# Mutating a nanobody against a bacterial BrnT family toxin

The starting design was a nanobody (VHH) directed against a bacterial toxin of the BrnT family. All structures and binding outcomes described here were computed, and none was measured.

Target sequence: MKEIIFEWDENKNQLNKVKHRIDFEEAKTVFYDDDAILFDDPDHSLEEERFLILGITEHDKLCIVSHCYRGEDNIIRIISARKATKNETKTYIRFAGGGRL

Starting nanobody: QVQLVETGGGLVQAGGSLRLSCAASGRTSDLSRIAWFRQAPGTEREFVALILSNGSTLYADSVKGRFVISRDNDKNMAYLQMNSLKSEDTAIYYCGARSVAYYDGDGDLVADTYWGQGTQVTVSS

Modelled complex:
Amino acid sequence: MKEIIFEWDENKNQLNKVKHRIDFEEAKTVFYDDDAILFDDPDHSLEEERFLILGITEHDKLCIVSHCYRGEDNIIRIISARKATKNETKTYIRFAGGGRL
Amino acid sequence: QVQLVETGGGLVQAGGSLRLSCAASGRTSDLSRIAWFRQAPGTEREFVALILSNGSTLYADSVKGRFVISRDNDKNMAYLQMNSLKSEDTAIYYCGARSVAYYDGDGDLVADTYWGQGTQVTVSS
């Protein structure tokens, strides 16, 4: 299996740190949350499909991370990261009764 | 496949502390998340805290700084240390757990969820 590689634009990383108090080194840790939720980014780029992942970072922040895949899907490019909204938080903490997702 | 049992509830004065325990038995190696919810009479079940298998935690704003969730994977236990208790913390506390997602026999990605029966916490003023 190919190694997963993270990449990003360092200028965007610095802007994201100022605006959201989250840098992309922290944001990448969301991808190791086994309970993270992946869904389509509604603001799709014409050139690349973008996705949102909702999960908890290594510093216990629930975050939404916008990203796309490159290479043979082994390269994850982080585009932006922010704290989850109240509605996104409800989605993440929901437990389904009856054993199905 | 997994059974959860809460213990440690009881009556405590405001400002006091209690420690809840959640014991998991059965096929517990696949659990990814253990959480505490609570429900007071006449209200909806409310999220309290969760802990992932990697140790990451999330707390409801109403308990942050007062409650600490932890887990001991070797003993299949999760704990909720409740400090500085207030009357509004009075509720039945439920332990819940969720498996790591897996593919079922039809090829669908699913996860199993489990709940305990609850333990009463009553905070008197």

Residues are numbered sequentially along each chain, without an antibody numbering scheme.

In the starting model, nanobody residues R33, A35, F37, R98, T113 and W115 gathered around target F95. In CDR1, S32 and R33 made polar contacts with target D35. In CDR2, L50, L52 and L58 lay against target Y92, I56 and L62, respectively, while nanobody T57 hydrogen-bonded to target D60. Framework F47 met target I93, and A111 in CDR3 met target L101.

Each variant carried one nanobody mutation and was compared with the baseline, the best design up to that point.

## L58->F

L58 in CDR2, which rested against target L62, was replaced with phenylalanine. Predicted binding trailed that of the baseline by a wide margin. The variant had no reliable pose, so its contacts could not be read, but a rigid ring may have been too bulky here.

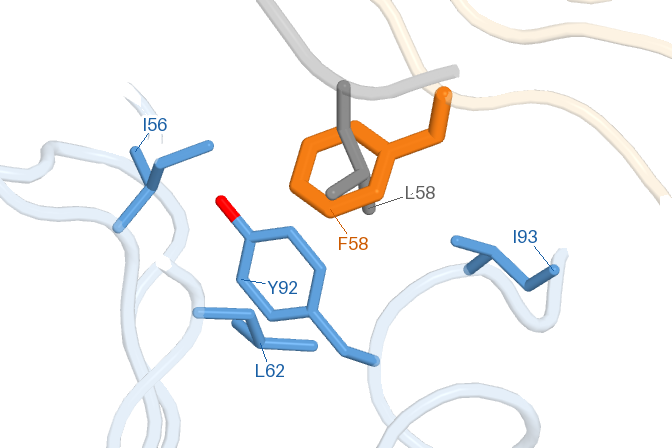
L58->F, with the old side chain in gray, the new one in orange, and target I56, L62, Y92 and I93 in blue. In every panel, a dashed line is a polar contact in that particular model; only those that persist from model to model count as bonds in the text.

## R33->S

R33 in CDR1 formed a salt bridge with target D35, hydrogen-bonded to the backbone of target Y92, and lay against both residues and target F95. With serine in its place, predicted affinity fell sharply. The model could not place this variant with confidence. Serine is short and uncharged, so it probably replaced neither the salt bridge nor the packing.

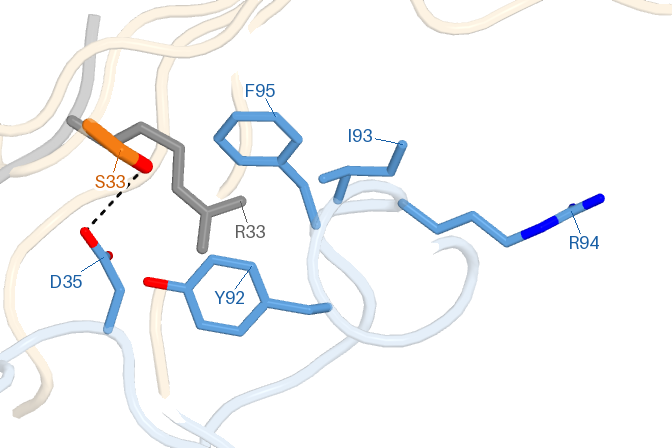
R33->S beside target D35, Y92 and F95.

## L52->W

L52 in CDR2, in contact with target I56, became tryptophan. The computed outcome was a large loss of target engagement. No dependable pose emerged, and one plausible explanation is that the double ring needed more room than the site offered.

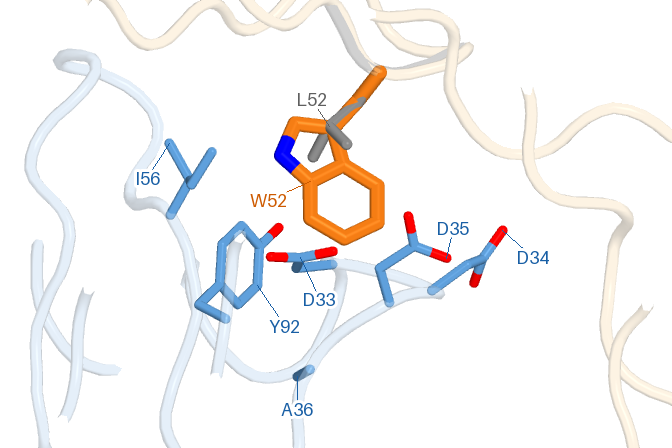
L52->W laid onto the earlier design's pose, near target D33, D35, I56 and Y92.

## T113->H

T113 in CDR3 touched target F95 and hydrogen-bonded to the backbone of target A96. According to the model, histidine here greatly weakened the interface. The binding geometry was uncertain, but a polar ring may have fitted poorly against the target's phenylalanine.

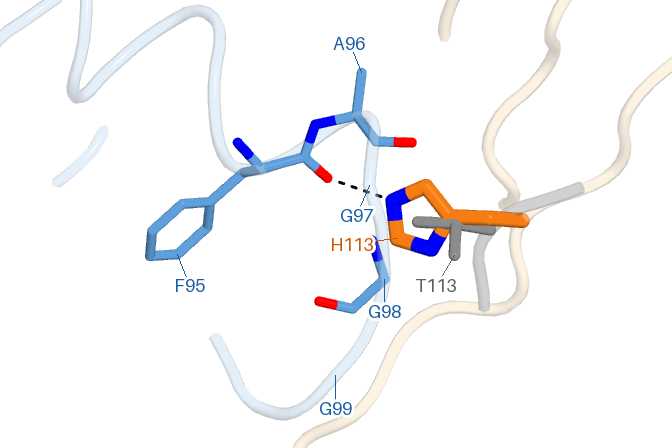
T113->H alongside target residues F95 through G99.

## S56->F

S56 in CDR2 only grazed target I56, T57 and D60. With phenylalanine there, the nanobody was expected to hold the target far more weakly, and the starting design remained the baseline. The model found no convincing arrangement. A large nonpolar ring may have been a poor neighbor for the target's nearby acidic side chains and backbone groups.

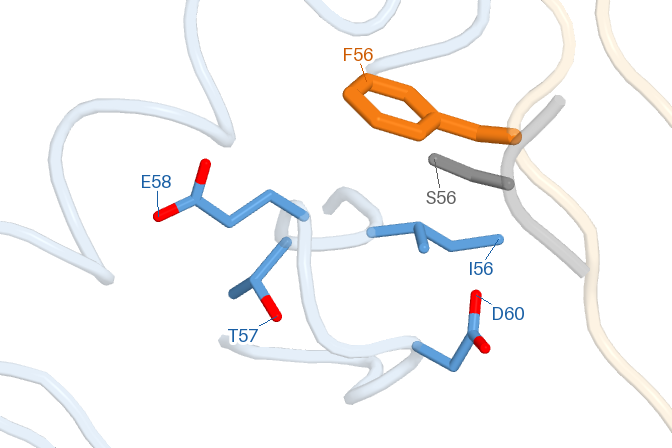
S56->F near target I56, T57, E58 and D60.

## S56->R

The same serine, with its marginal contacts to target I56, T57 and D60, was changed to arginine. Predicted recognition of the target was far better than in the baseline, and S56->R was carried forward.

R56 hydrogen-bonded to the backbones of target T29 and I56 and lay along target I56, T57 and E58. The likely benefit was a longer, flexible side chain whose hydrogen-bond donors reached partners that serine could not. Phenylalanine had added size without any such donors.

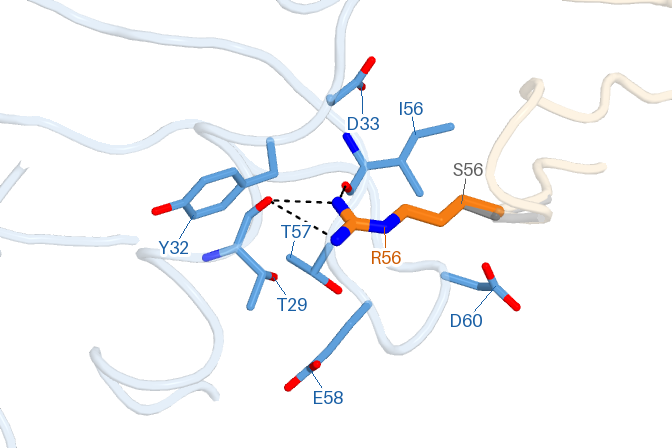
S56->R among target T29, I56, T57, E58 and D60.

## A97->L

A97 in CDR3, at the edge of contact with target F95, became leucine. Modelled binding fell far short of the new baseline, and the pose was unreliable. This residue sits at the base of CDR3, where extra bulk might disturb the neighbors that enclose target F95.

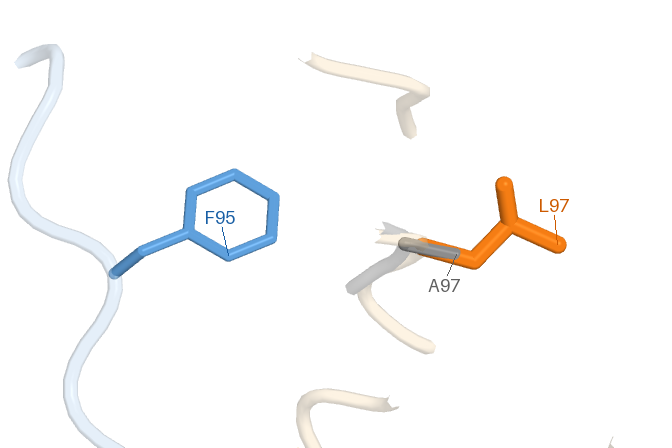
A97->L laid onto the earlier design's pose, with target F95.

## T113->L

In the current baseline, the only steady contact of nanobody T113 was with target F95. When it was changed to leucine, predicted affinity stayed about level, and threonine was kept.

L113 also rested against target F95. The threonine hydroxyl therefore seemed dispensable. Together with the histidine result, this suggested that the position needed a modest, branched side chain able to pack against the target's ring.

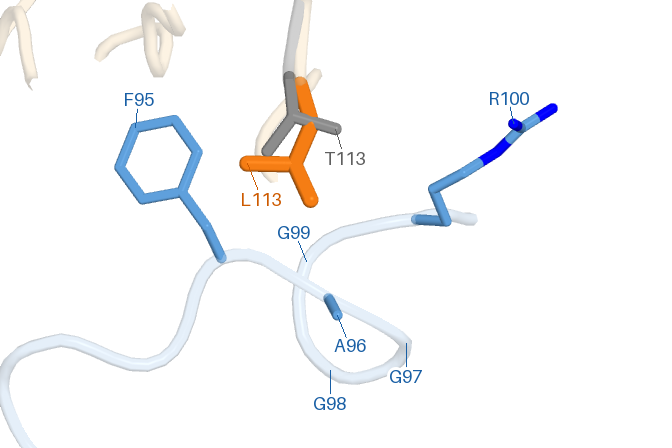
T113->L alongside target residues F95 through R100.

## G96->V

G96 at the base of CDR3, which only brushed target F95, was replaced with valine. The computed result was a loss of engagement, so glycine stayed.

V96 made contact with target F95, but framework W115 lost its own contact with that ring. The valine apparently displaced an existing partner, which shows why a new contact must be weighed against changes elsewhere.

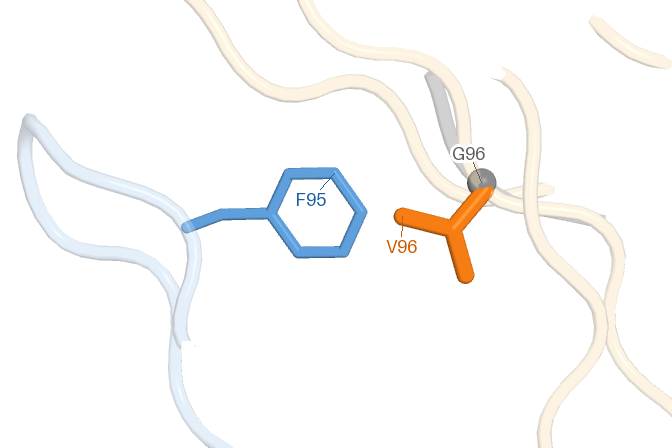
G96->V next to target F95.

## R56->N

Nanobody R56, which bonded to the backbones of target T29 and I56 and lay along target I56 through E58, became asparagine. The model rated the interface about as strong as before, and arginine remained in the baseline.

N56 traded those contacts for a hydrogen bond to target D60. Positive charge thus did not appear essential. Arginine and asparagine both carry hydrogen-bonding groups farther out than serine does, which may explain why either served.

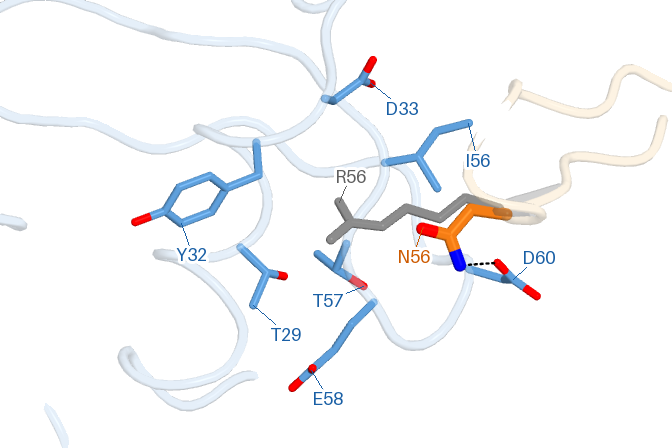
R56->N among target T29, I56, T57, E58 and D60.

## R33->F

Phenylalanine replaced nanobody R33, the partner of target D35, Y92 and F95. This variant was predicted to grip the target much more weakly and gave no trustworthy pose.

Phenylalanine offers packing surface but cannot make the salt bridge or the side-chain hydrogen bond. Since both a small polar residue and a large aromatic one fared badly, arginine's combination of reach and charge probably mattered.

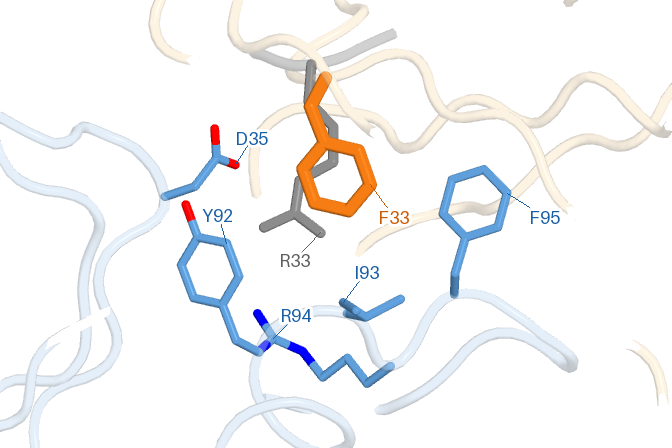
R33->F beside target D35, Y92 and F95.

## A97->W

Nanobody A97, in faint contact with target F95, was changed to tryptophan. Computed recognition was far poorer than in the baseline, and the complex could not be modelled confidently. As with leucine, the simplest inference was a lack of space at the base of CDR3.

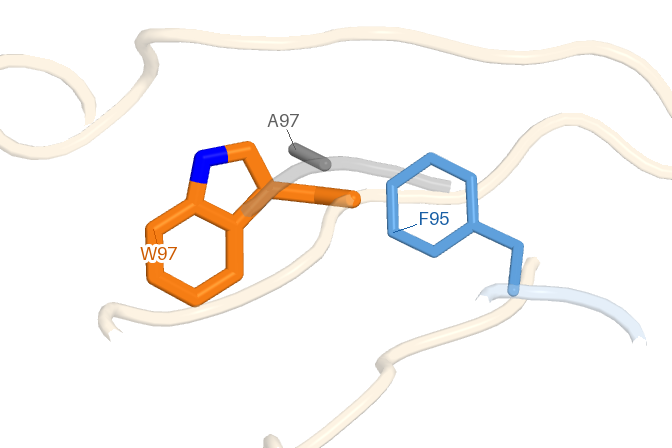
A97->W next to target F95.

## S32->G

S32 in CDR1, which hydrogen-bonded to target D35, became glycine. Predicted binding lagged far behind that of the baseline.

G32 made no lasting contact with the target. Removing the hydroxyl eliminated the hydrogen bond, and glycine's flexibility may also have loosened the loop that positions nanobody R33.

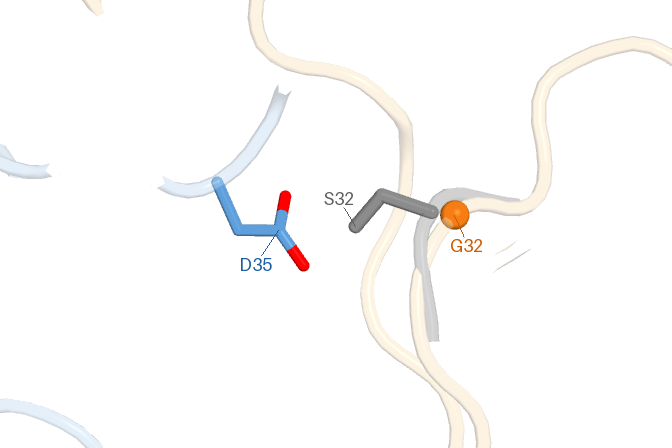
S32->G beside target D35.

## Y102->T

Y102 in CDR3, which had no consistent contact with the target, was replaced with threonine. The predicted outcome was an improvement in engagement, and Y102->T joined S56->R in the baseline.

T102 made no consistent contact either, but other nanobody residues shifted. Y103 gained a hydrogen bond to the backbone of target L38, and R98 came against target L101. S32 gained packing against target D35, while R33 and L52 lost theirs. The benefit was probably indirect, with the smaller residue letting CDR3 settle more favorably against the target.

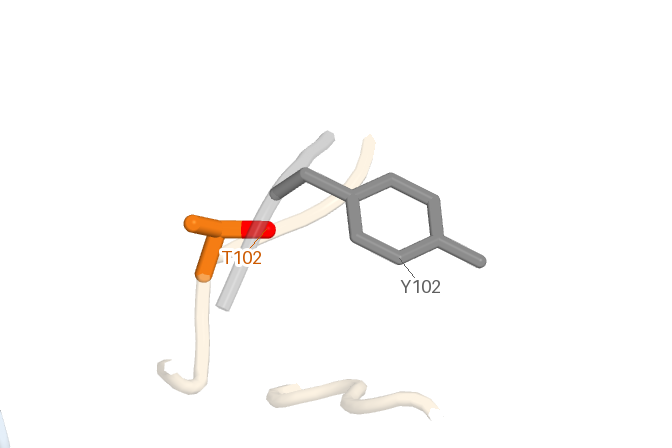
Y102->T, with the old nanobody laid onto the new pose and no target residue close enough to draw.

## S32->G on the Y102->T baseline

Nanobody S32 now packed against target D35 as well as hydrogen-bonding to it. When glycine was introduced in this setting, predicted affinity dropped steeply.

G32 again lost touch with the target. Nanobody R33 and L52 gained packing against target D35, and L52 also reached target D33, but in CDR3, Y103 lost its bond to target L38 and L109 left target I37. Large losses in both backgrounds suggested that the serine served as an anchor.

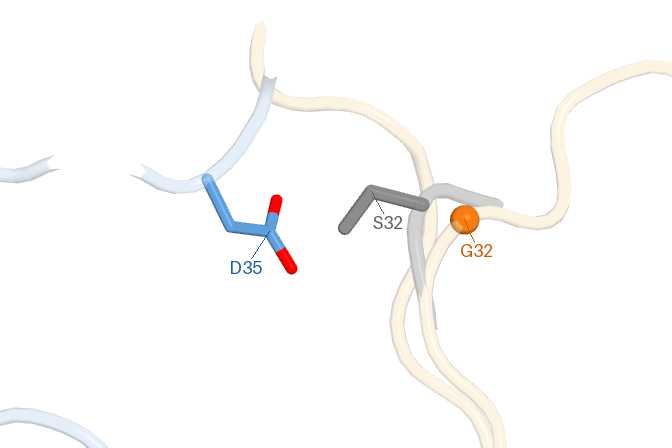
S32->G in the Y102->T background, beside target D35.

## A101->K

A101 in CDR3, which lightly touched target D35 and L101, became lysine. In the model, interface strength was essentially unchanged, so alanine was retained.

K101 lay against target D35 and hydrogen-bonded to the backbones of target D35 and A36. Nanobody L52 gained contact with target D33, and T113 bonded to the backbone of target F95. However, nanobody Y103 lost its bond to target L38, and L109 lost both its packing against target I37 and its backbone bond to target L101. The gains and losses apparently cancelled.

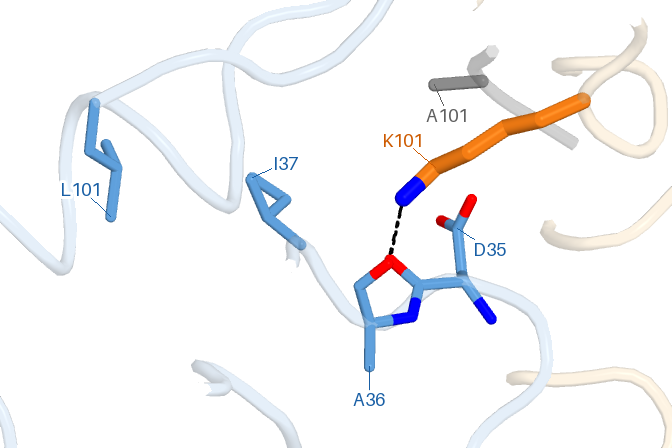
A101->K near target D35, A36, I37 and L101.

## G96->F

Nanobody G96, still scarcely touching target F95, was changed to phenylalanine. The target was expected to be held more weakly, and the mutation was dropped.

F96 found no steady partner on the target. Nanobody R33 and A35 lost contact with target F95, and S32 lost its packing against target D35. New contacts from nanobody F37, L52 and L109 to target I93, D35 and F95, respectively, did not appear to compensate. Like valine, phenylalanine seemed to disrupt the pocket around target F95.

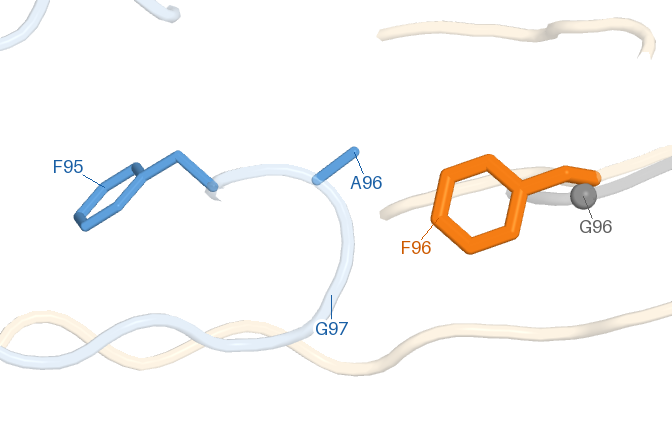
G96->F near target F95, A96 and G97.

## L58->M

Nanobody L58, the partner of target L62, was replaced with methionine. Modelled recognition was much poorer than in the baseline, so leucine stayed.

M58 touched target I56, L62, Y92 and I93, and nanobody R33 regained packing against target D35. Meanwhile, nanobody S32 lost its packing against D35, and Y103 lost its bond to target L38. These changes did not readily explain so large a loss. With phenylalanine also faring badly, leucine's particular shape may have mattered more than breadth of contact.

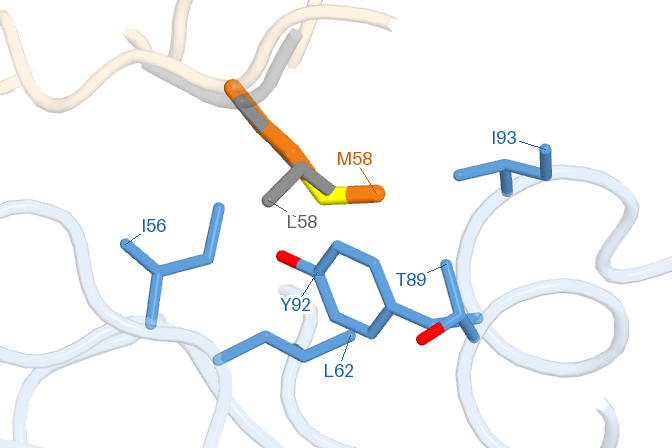
L58->M among target I56, L62, Y92 and I93.

## The final design and what the target favored

The best design carried S56->R and Y102->T. It was predicted to bind far better than the starting nanobody, and its interface was modelled with confidence.

Final nanobody: QVQLVETGGGLVQAGGSLRLSCAASGRTSDLSRIAWFRQAPGTEREFVALILSNGRTLYADSVKGRFVISRDNDKNMAYLQMNSLKSEDTAIYYCGARSVATYDGDGDLVADTYWGQGTQVTVSS

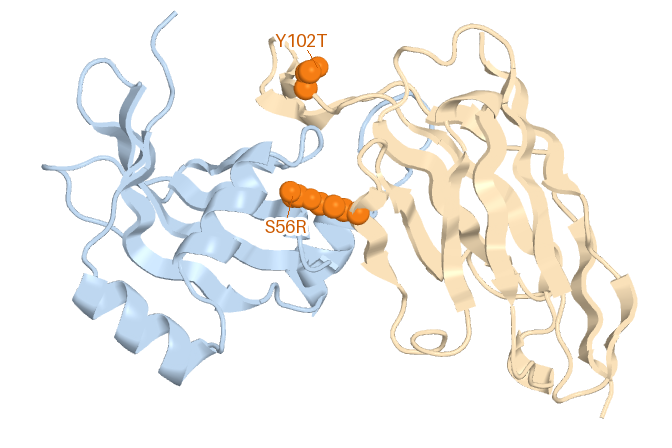
The final complex, with the target in pale blue, the nanobody in pale orange, and the side chains from S56->R and Y102->T as orange spheres.

The predictions favored an undisturbed pocket for target F95, formed by nanobody R33, A35, F37, R98, T113 and W115. Nanobody positions 96 and 97 did best as glycine and alanine, and every enlargement tried there was unfavorable. Position 113 accepted threonine or leucine, but not histidine.

Target D35 favored polar partners, taking a hydrogen bond from nanobody S32 and salt bridges from R33 and R98. The hydrophobic patch of target I56, L62, Y92 and I93 was covered by nanobody F47, L50, L52 and L58, with leucine preferred over every replacement tried at 52 and 58. Beside that patch, nanobody position 56 did best with a hydrogen-bonding side chain longer than serine, either arginine or asparagine.

In CDR3, threonine was preferred over tyrosine at 102, probably through loop shape. In the final model, nanobody Y103 bonded to the backbone of target L38, D108 formed a salt bridge with target R100, and L109 and A111 paired backbone to backbone with target L101 and G99. Overall, the predictions argued against removing the CDR1 partners of target D35, crowding the base of CDR3, or placing aromatic rings at nanobody positions 52, 56 and 58.